# Side-chain replacements in an antibody Fv modelled against the ribonuclease P protein

The starting design is an antibody Fv whose heavy chain (HC) and light chain (LC) sit together over a largely helical patch of the ribonuclease P protein component from Actinomycetota. All structures and effects on binding described here come from computation, and none from laboratory measurement.

Target sequence: MKTGSKTSGQATVLYLQRDESLTHARFGFIVSKAVAGAIGRNLIKRRLRAIAKEILENHPKGFNAVIRAMPEAKGFEWNRLHQEVLSNVNAALNK

Starting design: VH: EVKLLESGPGLVQPSQTLSLTCTVSGFSLTDYEVSWVRQPPGKGLEWIAAILSDTAAAYNSALKSRLSINRDTSKSQVFLKMNSLQTEDTAIYFCTRINDNRQLDYWGPGTMVTVSS VL: DIQMTQSPPSLSASLGDKVTITCQASQDIDDFLAWYQQKPGKAPRQLIRYASQLDLGTPSRFSGSGSGRDFSFSISNVASEDIASYYCLQFDNDFTFGAGTKLEIK

Predicted starting complex, target first:
């Protein structure tokens, strides 16, 4: 997990490892109990999965990524979370 | 059109297991979570449980040991079981939808469950 | 395990009055509080989300305020259709309803 890049936002931390030999790309998600109750964690994961699906349509291979939610994610609106994650993934892929 | 409809046994005896079904339409159980809320006659609302879109469950801690919640996505149904019923479990049982902002936005009409010997 | 203390348990008001209901959370819940109306024999209906934001179709005479632990809900210019029970709901850590307030019109 500590190989590759780490990109921190206000509500998320992105861990991304590039590997051009990969024929696919993958996202994992970590939302701990410190962030929210069970219902809130499920909602945050669902939002992150939707954003990741959009990213994978444009970047279908060559990396593995994990997105960890911070407590601030519980209060983010969809658009704010979406913009942060897109920005961070794009930054990580351009390094 | 979003709809939720509860069904259940009506009358049950103490110590038995309650089985309730919520049938939903107008949305997919993979997209939205469903929750159960009960209301004893003349009393307030009490949240009971939710089935989450990733098939995990959330429970009211005071009731957790007696509850299980499951779903059948292909039938658009959510199932609640409550063991060891007592007369204090007499209530109207509602199912309701949890939206993307954690609001309970659509409610069924409720089903009355009476626990009596 | 968040407790919600709602008061008063009942209110009696005249048409046109302003009434206020309060909820207190046992811990800081930011603005993750909603207010519900339940008319006799009906399922509850959400009126207010995020402590102060009126849901679509909620008349402007309803209002909510507060954050942290202390919240209030008011009806200005009470009308006969406002006969109902009112509940706060915290949605910060799963769900907890307040005990409810029954509003009657005299």
């Amino acid at each position: 997990m500590k190989t590759g890049s780490k990109t921190s936002g206000q509500a998320t931390v992105l861990y991304l490892q590039r590997d051009e030999s990969l024929t696919h790309a993958r996202f994992g998600f970590i939302v701990s109990k410190a962030v929210a109750g069970a219902i809130g964690r499920n909602l945050i994961k669902r939002r992150l999965r939707a954003i990741a699906k959009e990213i994978l349509e444009n970047h279908p291979k060559g990396f593995n990524a994990v997105i960890r939610a911070m407590p601030e994610a519980k209060g983010f609106e969809w658009n704010r979370l979406h913009q942060e994650v897109l920005s961070n993934v794009n930054a990580a892929l351009n390094k | 059109e979003v709809k939720l409809l509860e069904s259940g046994p009506g009358l049950v005896q103490p110590s038995q297991t309650l089985s309730l079904t919520c049938t939903v339409s107008g949305f997919s159980l993979t997209d939205y979570e469903v929750s159960w809320v009960r209301q004893p006659p003349g009393k307030g609302l009490e949240w009971i449980a939710a089935i989450l879109s990733d098939t995990a469950a959330a429970y009211n801690s005071a009731l957790k040991s007696r509850l299980s919640i499951n779903r059948d996505t292909s039938k658009s149904q959510v199932f609640l079981k409550m063991n060891s019923l007592q007369t204090e479990d007499t209530a109207i049982y509602f199912c309701t939808r949890i939206n993307d902002n954690r609001q309970l936005d659509y409610w069924g009409p409720g089903t009355m469950v009476t626990v009596s010997s | 395990d968040i407790q919600m203390t709602q008061s008063p348990p009942s209110l009696s008001a005249s048409l046109g009055d302003k009434v206020t209901i309060t909820c207190q959370a046992s811990q800081d819940i930011d603005d993750f509080l909603a207010w519900y109306q339940q008319k006799p024999g009906k399922a509850p209906r959400q009126l207010i989300r995020y402590a102060s934001q009126l849901d679509l179709g909620t008349p402007s005479r309803f209002s909510g305020s507060g954050s942290g632990r202390d919240f209030s809900f008011s009806i200005s210019n009470v009308a006969s259709e406002d006969i109902a029970s009112y509940y706060c709901l915290q949605f910060d850590n799963d769900f907890t309803f307040g005990a409810g307030t029954k509003l009657e019109i005299k």

Residues are numbered sequentially along each chain, without an antibody numbering scheme. In the starting model, target Ile39 is surrounded by HC Ala50, Leu52 and Ile98 and by LC Asp94 and Phe95. HC Ser53 and Asp54 hydrogen-bond to target Asn42, HC Glu33 and Asp100 form salt bridges with target Arg46, and HC Asn101 hydrogen-bonds to target Arg47. Target Lys74 is met by HC Arg102 and by LC Phe32 and Asp92.

Each variant is built on, and compared with, the parent sequence, meaning the best design up to that point.

## HC Arg102Glu

The HC Arg102Glu replacement is predicted to reduce affinity for the target. In the parent sequence, this CDR-H3 arginine lies against target Leu43 and Lys74 and hydrogen-bonds to the Lys74 backbone. The variant cannot be placed reliably. Glutamate is shorter and cannot donate a hydrogen bond to a backbone carbonyl, which may explain the loss. Arginine stays.

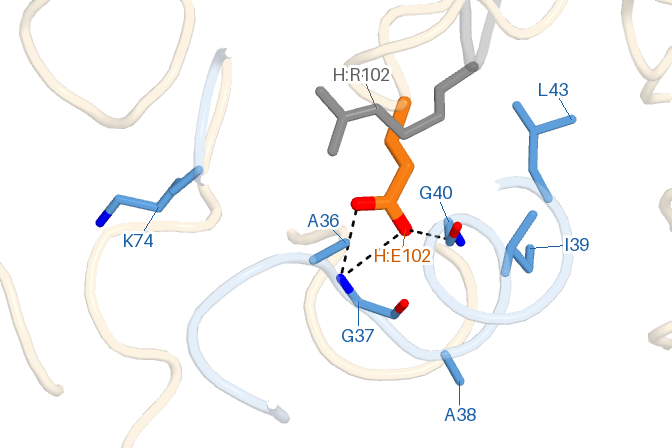
HC Arg102Glu, with the old side chain in gray, the new one in orange and target residues, including Leu43 and Lys74, in blue. The close-ups each come from a single predicted structure, whose polar contacts are dashed; the text goes by what most predictions agree on, which may be fewer bonds.

## LC Gln53Glu

With LC Gln53Glu, the Fv is expected to bind the target more readily. Neither side chain makes a consistent target contact from this CDR-L2 position, and the hydrogen bond from HC Ser53 to target Asn42 disappears, so the contacts do not explain the gain. Long-range attraction to a target rich in lysine and arginine is one possibility. The variant becomes the parent sequence.

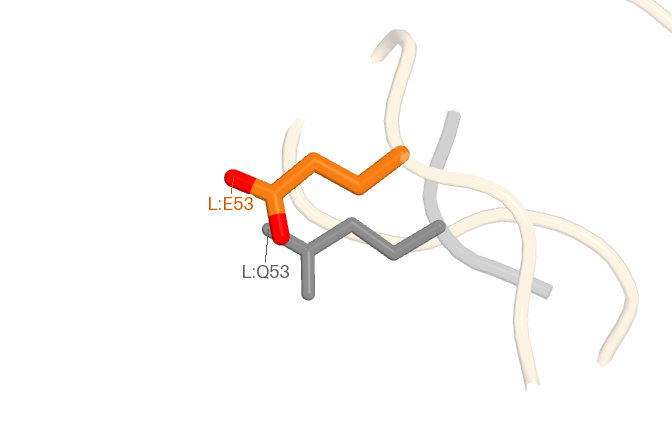
LC Gln53Glu, with no target residue near enough to be drawn.

## HC Ala50Ile

HC Ala50Ile is predicted to impair binding severely. The CDR-H2 alanine touches target Ile39 with its methyl group, whereas the isoleucine variant has no dependable docking arrangement. Since the position remains hydrophobic, the likely problem is size: a larger side chain may fill the space that target Ile39 needs. Alanine is retained.

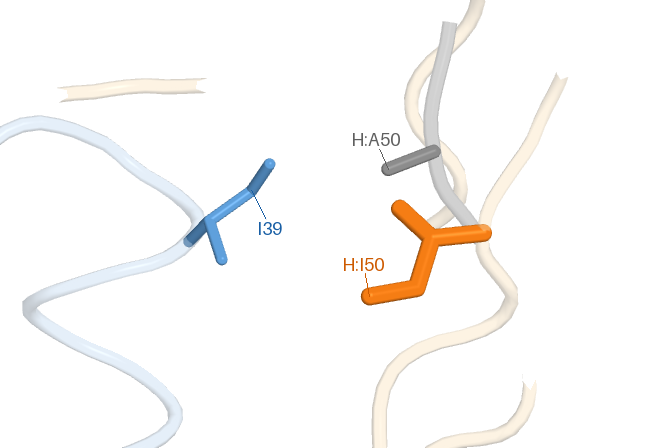
HC Ala50Ile beside target Ile39.

## HC Asp100Glu with LC Asp94Tyr

When the variant carrying HC Asp100Glu and LC Asp94Tyr is set against the parent sequence, its predicted binding is far inferior. HC Asp100, in CDR-H3, forms a salt bridge with target Arg46 and uses its backbone to hydrogen-bond to target Arg47. LC Asp94, in CDR-L3, rests against target Gly37 and Ile39 and hydrogen-bonds to the backbone of target Ala38 and Ile39.

The variant's position on the target is unresolved. Glutamate lengthens one acid and tyrosine swaps the other for a bulky ring, but their effects cannot be separated. Neither is kept.

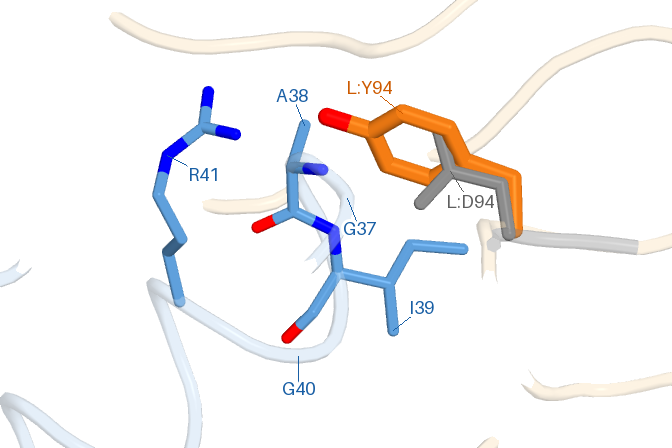
LC Asp94Tyr near target Gly37 to Arg41, with the variant superposed on the earlier design's pose.

## HC Ala50Gln with LC Asp94Tyr

Against the parent sequence, HC Ala50Gln with LC Asp94Tyr is expected to lose heavily on binding. Both original residues touch target Ile39, and the variant yields no trustworthy complex. Two larger side chains may crowd that isoleucine, and the aspartate's hydrogen bonding is also at stake. Neither replacement can be blamed individually, and both are discarded.

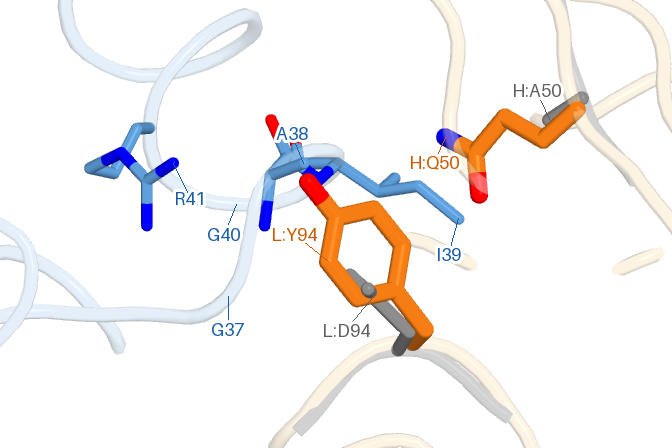
LC Asp94Tyr and HC Ala50Gln near target Gly37 to Arg41, with the variant overlaid on the earlier design's pose.

## LC Asp94Glu

LC Asp94Glu weakens computed binding to the target. The charge is preserved, yet the model no longer settles on a binding mode. Target Ala38 and Ile39 lie at the start of a helix, where exposed backbone NH groups suit a well-placed carboxylate. The extra methylene of glutamate plausibly carries that group beyond the best position. Aspartate remains.

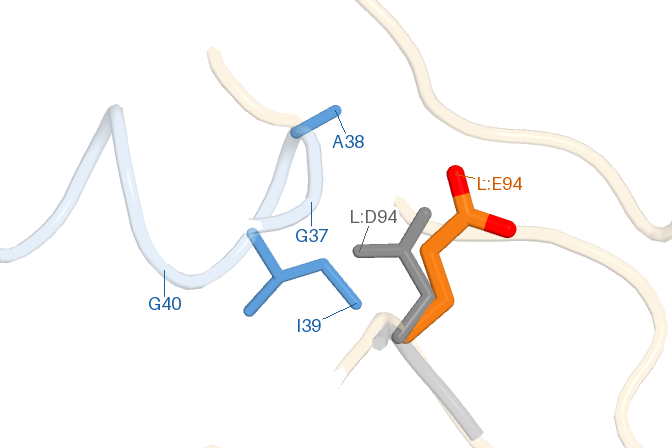
LC Asp94Glu near target Gly37 to Gly40, with the variant shown in the earlier design's pose.

## HC Asn101Asp

The HC Asn101Asp replacement greatly reduces predicted affinity for the target. This CDR-H3 asparagine hydrogen-bonds to target Arg47. An acid might seem a natural partner for arginine, but the variant finds no convincing placement, and the contacts do not show why. A second negative charge beside HC Asp100, or the loss of the amide's donor group, could disturb the loop. Asparagine is kept.

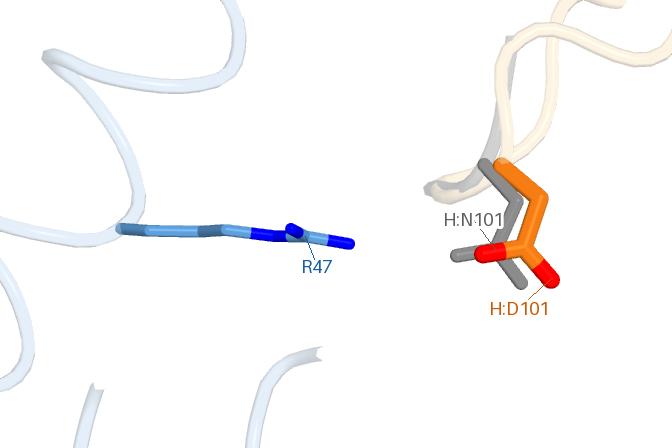
HC Asn101Asp beside target Arg47, with the variant superposed on the earlier design's pose.

## HC Leu52Val

Carrying HC Leu52Val, the Fv is predicted to bind the target much less readily. The CDR-H2 leucine spans target Ala38, Ile39 and Asn42, while the valine variant cannot be docked with any certainty. Valine is shorter and branches nearer the backbone, so it probably cannot cover the same stretch of helix. Leucine stays.

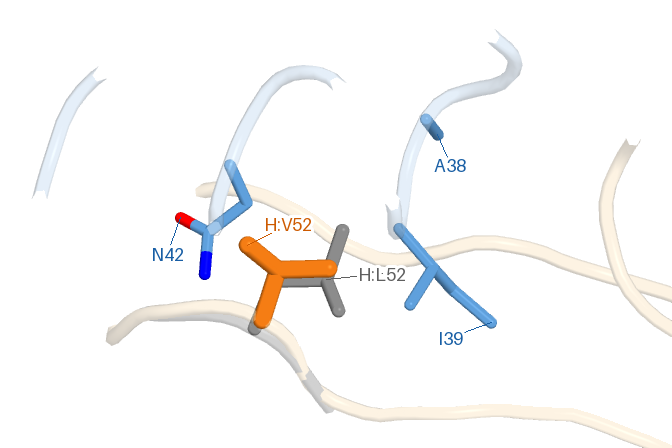
HC Leu52Val with target Ala38, Ile39 and Asn42, the variant overlaid on the earlier design's pose.

## HC Glu33Leu

HC Glu33Leu is predicted to improve binding. In the parent sequence, the CDR-H1 glutamate hydrogen-bonds to target Asn42 and forms a salt bridge with target Arg46. Leucine gives up both and nestles against target Leu43. Elsewhere, the HC Thr30 backbone gains a hydrogen bond to target Arg46, the framework residue HC Trp47 comes into contact with target Ile39, and HC Asp100 loses its salt bridge with target Arg46.

A gain despite these lost salt bridges suggests that nonpolar contact is worth more here than ion pairing, perhaps because a charged group must shed water to enter the interface. The variant becomes the parent sequence.

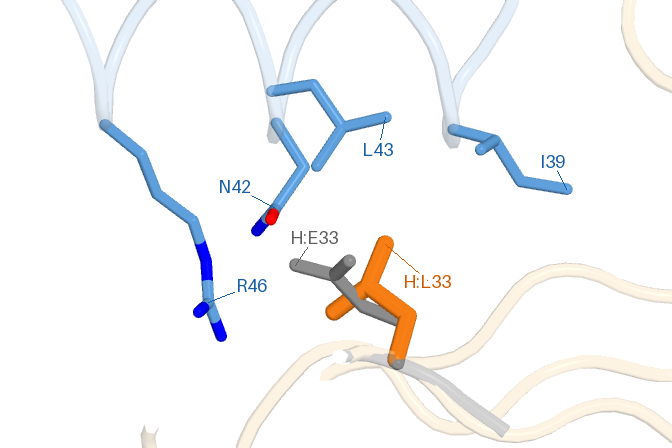
HC Glu33Leu among target Ile39, Asn42, Leu43 and Arg46.

## HC Arg102Glu revisited

Compared with the updated parent sequence, the HC Arg102Glu variant shows inferior modelled binding. Arginine contacts target Lys74 and hydrogen-bonds to its backbone. With glutamate, the Fv shifts, and the new side chain lies against target Ala36, Gly37 and Gly40, hydrogen-bonding to the backbone of both glycines.

The shift gives HC Asp31 a hydrogen bond to target Arg47 and HC Asp100 one to target Trp78. However, HC Trp47 and Ala50 leave target Ile39, and HC Leu52 leaves target Ala38. The new polar contacts apparently fail to make up for the lost nonpolar ones, and arginine is retained.

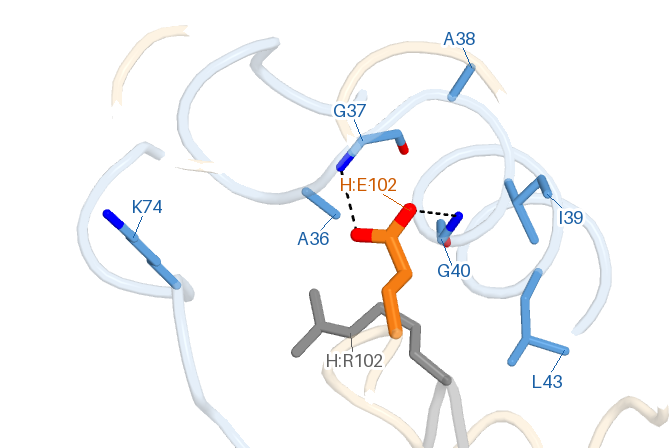
HC Arg102Glu with target Ala36 to Gly40, Leu43 and Lys74.

## HC Ile98Pro

Relative to the parent sequence, HC Ile98Pro loses on predicted binding by a wide margin. The CDR-H3 isoleucine presses against target Ile39, and the proline variant has no well-defined bound arrangement. Proline offers less nonpolar reach and constrains the loop backbone, either of which could undo that contact. The replacement is dropped.

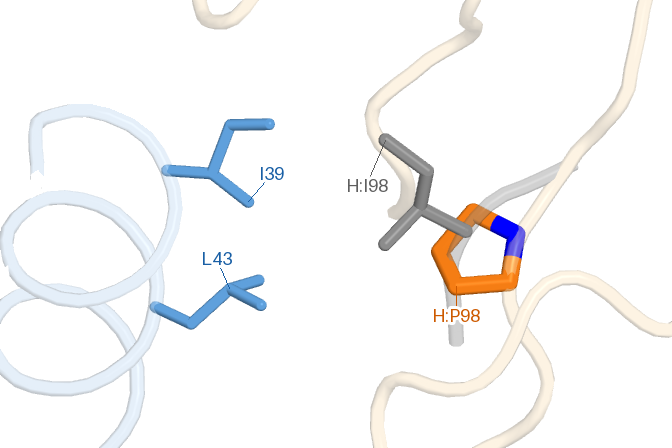
HC Ile98Pro near target Ile39 and Leu43, with the variant shown in the earlier design's pose.

## LC Phe32Leu

LC Phe32Leu is computed to weaken binding to the target. The CDR-L1 phenylalanine covers target Lys74 and Gly75, whereas leucine reaches only Lys74. A flat ring is probably better suited to lying over the backbone exposed at a glycine. The variant also brings LC Glu53 near target Glu77, a potentially repulsive pairing. Phenylalanine remains.

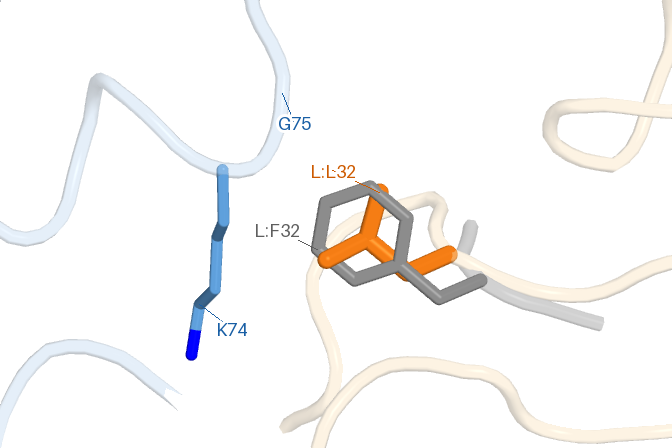
LC Phe32Leu beside target Lys74 and Gly75.

## HC Leu33Pro with HC Asp54Glu

The HC Leu33Pro and HC Asp54Glu replacements together reduce expected affinity for the target. Leucine rests on target Leu43, while proline only grazes target Asn42 and Arg46. At HC position 54, in CDR-H2, neither the parent's aspartate nor the new glutamate holds a persistent target contact. Losing the leucine contact is the more evident explanation, although this variant does not isolate it. Neither change is carried forward.

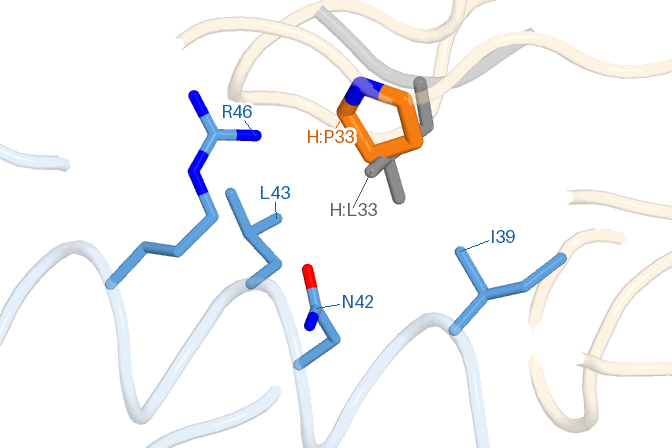
HC Leu33Pro among target Ile39, Asn42, Leu43 and Arg46.

## LC Asp94Pro

With LC Asp94Pro, the Fv is expected to bind the target far less readily. The aspartate hydrogen-bonds to the backbone of target Ala38 and Ile39, and the proline variant gives no credible complex. The proline side chain cannot accept those bonds and may also reshape CDR-L3. The parent sequence is unchanged.

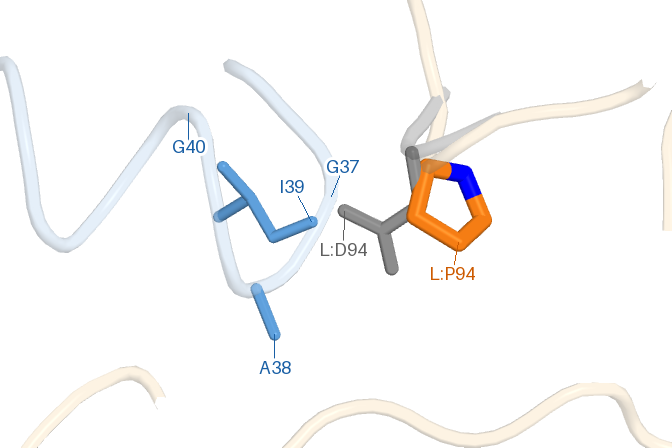
LC Asp94Pro near target Gly37 to Gly40, with the variant superposed on the earlier design's pose.

## LC Asp94Asn

LC Asp94Asn greatly impairs modelled binding. Asparagine keeps the hydrogen bonds to the backbone of target Ala38 and Ile39 and still touches Ile39, losing only the aspartate's contact with target Gly37. So large a penalty for so similar a shape points to charge, since the amino end of a helix attracts an anion. Together with the milder loss for glutamate, this suggests that both charge and short reach matter. Aspartate is kept.

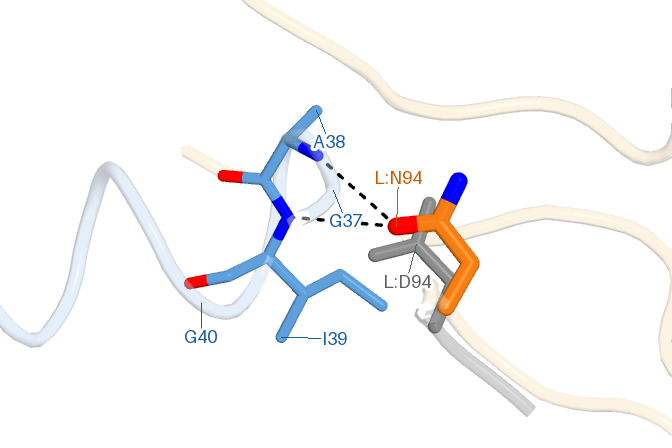
LC Asp94Asn beside target Gly37, Ala38, Ile39 and Gly40.

## HC Ile98Asp

Set against the parent sequence, the HC Ile98Asp variant is far inferior in predicted binding. The isoleucine's contact with target Ile39 gives way to an uncertain placement of the Fv. A carboxylate facing a hydrophobic side chain would be costly, and the proline and aspartate results both fit a need for nonpolar bulk here. Isoleucine stays.

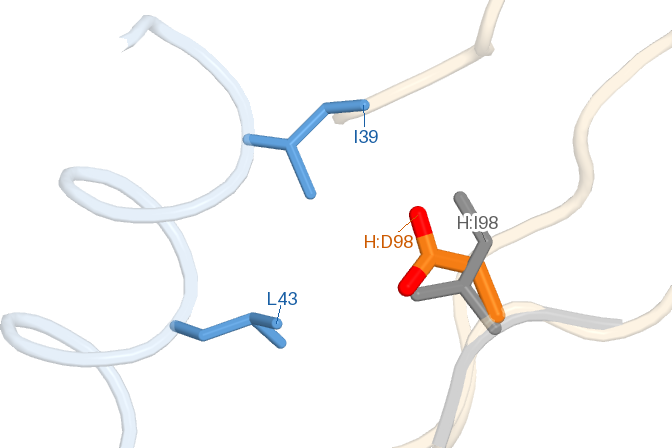
HC Ile98Asp near target Ile39 and Leu43, with the variant overlaid on the earlier design's pose.

## LC Phe91Tyr with LC Asn93Asp

Against the parent sequence, LC Phe91Tyr with LC Asn93Asp is expected to win on binding. Both positions lie in CDR-L3. Neither ring at position 91 engages the target consistently, and both side chains at position 93 only brush target Gly37, so direct contacts do not account for the gain. The added charge might suit the basic target, or the pair might steady the loop, but neither replacement can be credited alone. Both enter the parent sequence.

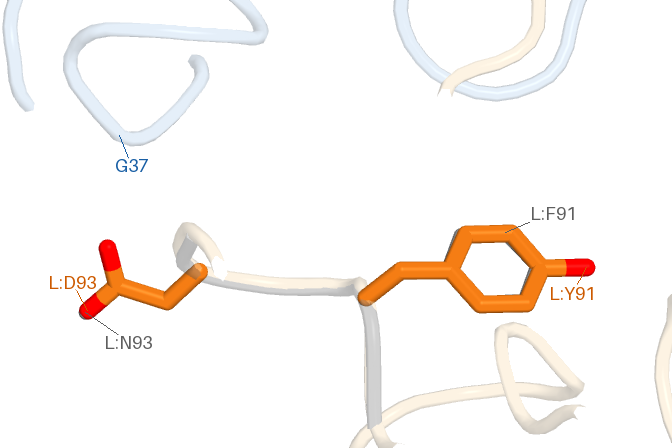
LC Asn93Asp and LC Phe91Tyr, with target Gly37.

## HC Arg102Glu revisited again

HC Arg102Glu sharply weakens modelled binding to the target. The parent's arginine again lies along target Lys74 and hydrogen-bonds to its backbone, while the variant cannot be positioned dependably. Glutamate is thus disfavored in every background tested, suggesting that arginine's reach and hydrogen bonding count for more than charge complementarity with the lysine. Arginine is retained.

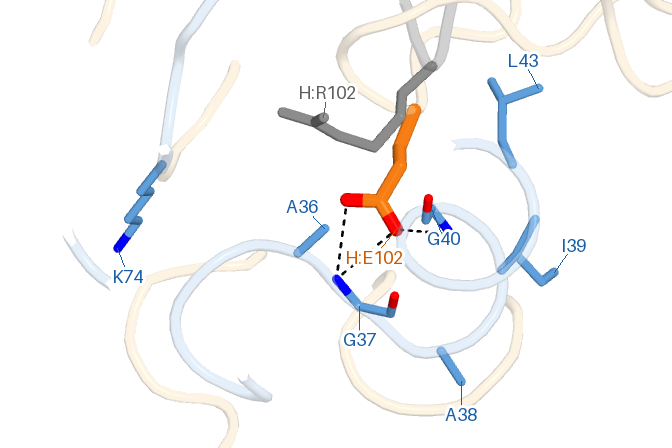
HC Arg102Glu with target residues including Ile39, Leu43 and Lys74.

## Final design and the preferences of the target

The best design carries HC Glu33Leu and LC Gln53Glu, Phe91Tyr and Asn93Asp. Its predicted binding is far better than that of the starting design, although confidence in the modelled interface is only moderate.

Final design: VH: EVKLLESGPGLVQPSQTLSLTCTVSGFSLTDYLVSWVRQPPGKGLEWIAAILSDTAAAYNSALKSRLSINRDTSKSQVFLKMNSLQTEDTAIYFCTRINDNRQLDYWGPGTMVTVSS VL: DIQMTQSPPSLSASLGDKVTITCQASQDIDDFLAWYQQKPGKAPRQLIRYASELDLGTPSRFSGSGSGRDFSFSISNVASEDIASYYCLQYDDDFTFGAGTKLEIK

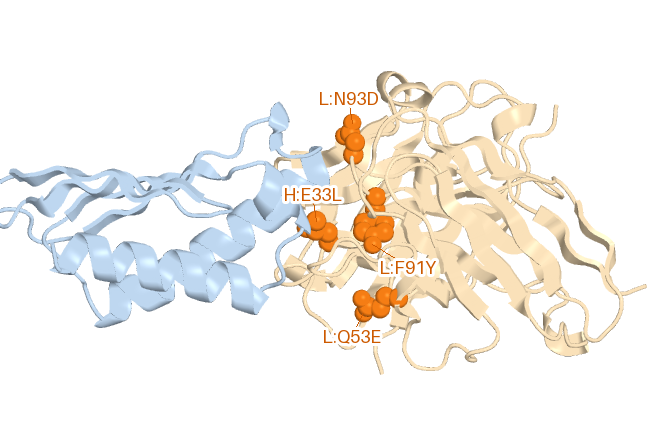
The whole final complex, with the target in pale blue, the binder in pale orange and side chains that differ from the start as orange spheres.

The predictions favor a close-fitting, mostly nonpolar pocket for target Ile39, lined by HC Trp47, Ala50, Leu52, Ala58 and Ile98 and LC Phe95. Within it, they prefer a small residue at HC 50 and full-sized aliphatic side chains at HC 52 and 98. Leucine at HC 33 extends this surface to target Leu43, and aspartate at LC 94 suits the helix backbone at target Ala38 and Ile39.

Around this core, target Arg46 hydrogen-bonds to the backbone of HC Thr30 and Leu52, although it also lies near the positively charged HC Arg71. Target Arg47 forms a salt bridge with HC Asp100 and a hydrogen bond with HC Asn101, where the neutral amide is preferred to the acid. Target Lys74 pairs with LC Asp92, and its surroundings favor arginine at HC 102 and an aromatic ring at LC 32.

The models disfavor enlarging HC Ala50, shortening HC Leu52, placing proline at HC 98 or LC 94, and lengthening or neutralizing LC Asp94. Although the target is basic, added negative charge accompanies predicted gains only at the periphery, at LC 53 and, together with Tyr91, at LC 93. At the contact positions HC 98, 101 and 102, the predictions argue against it.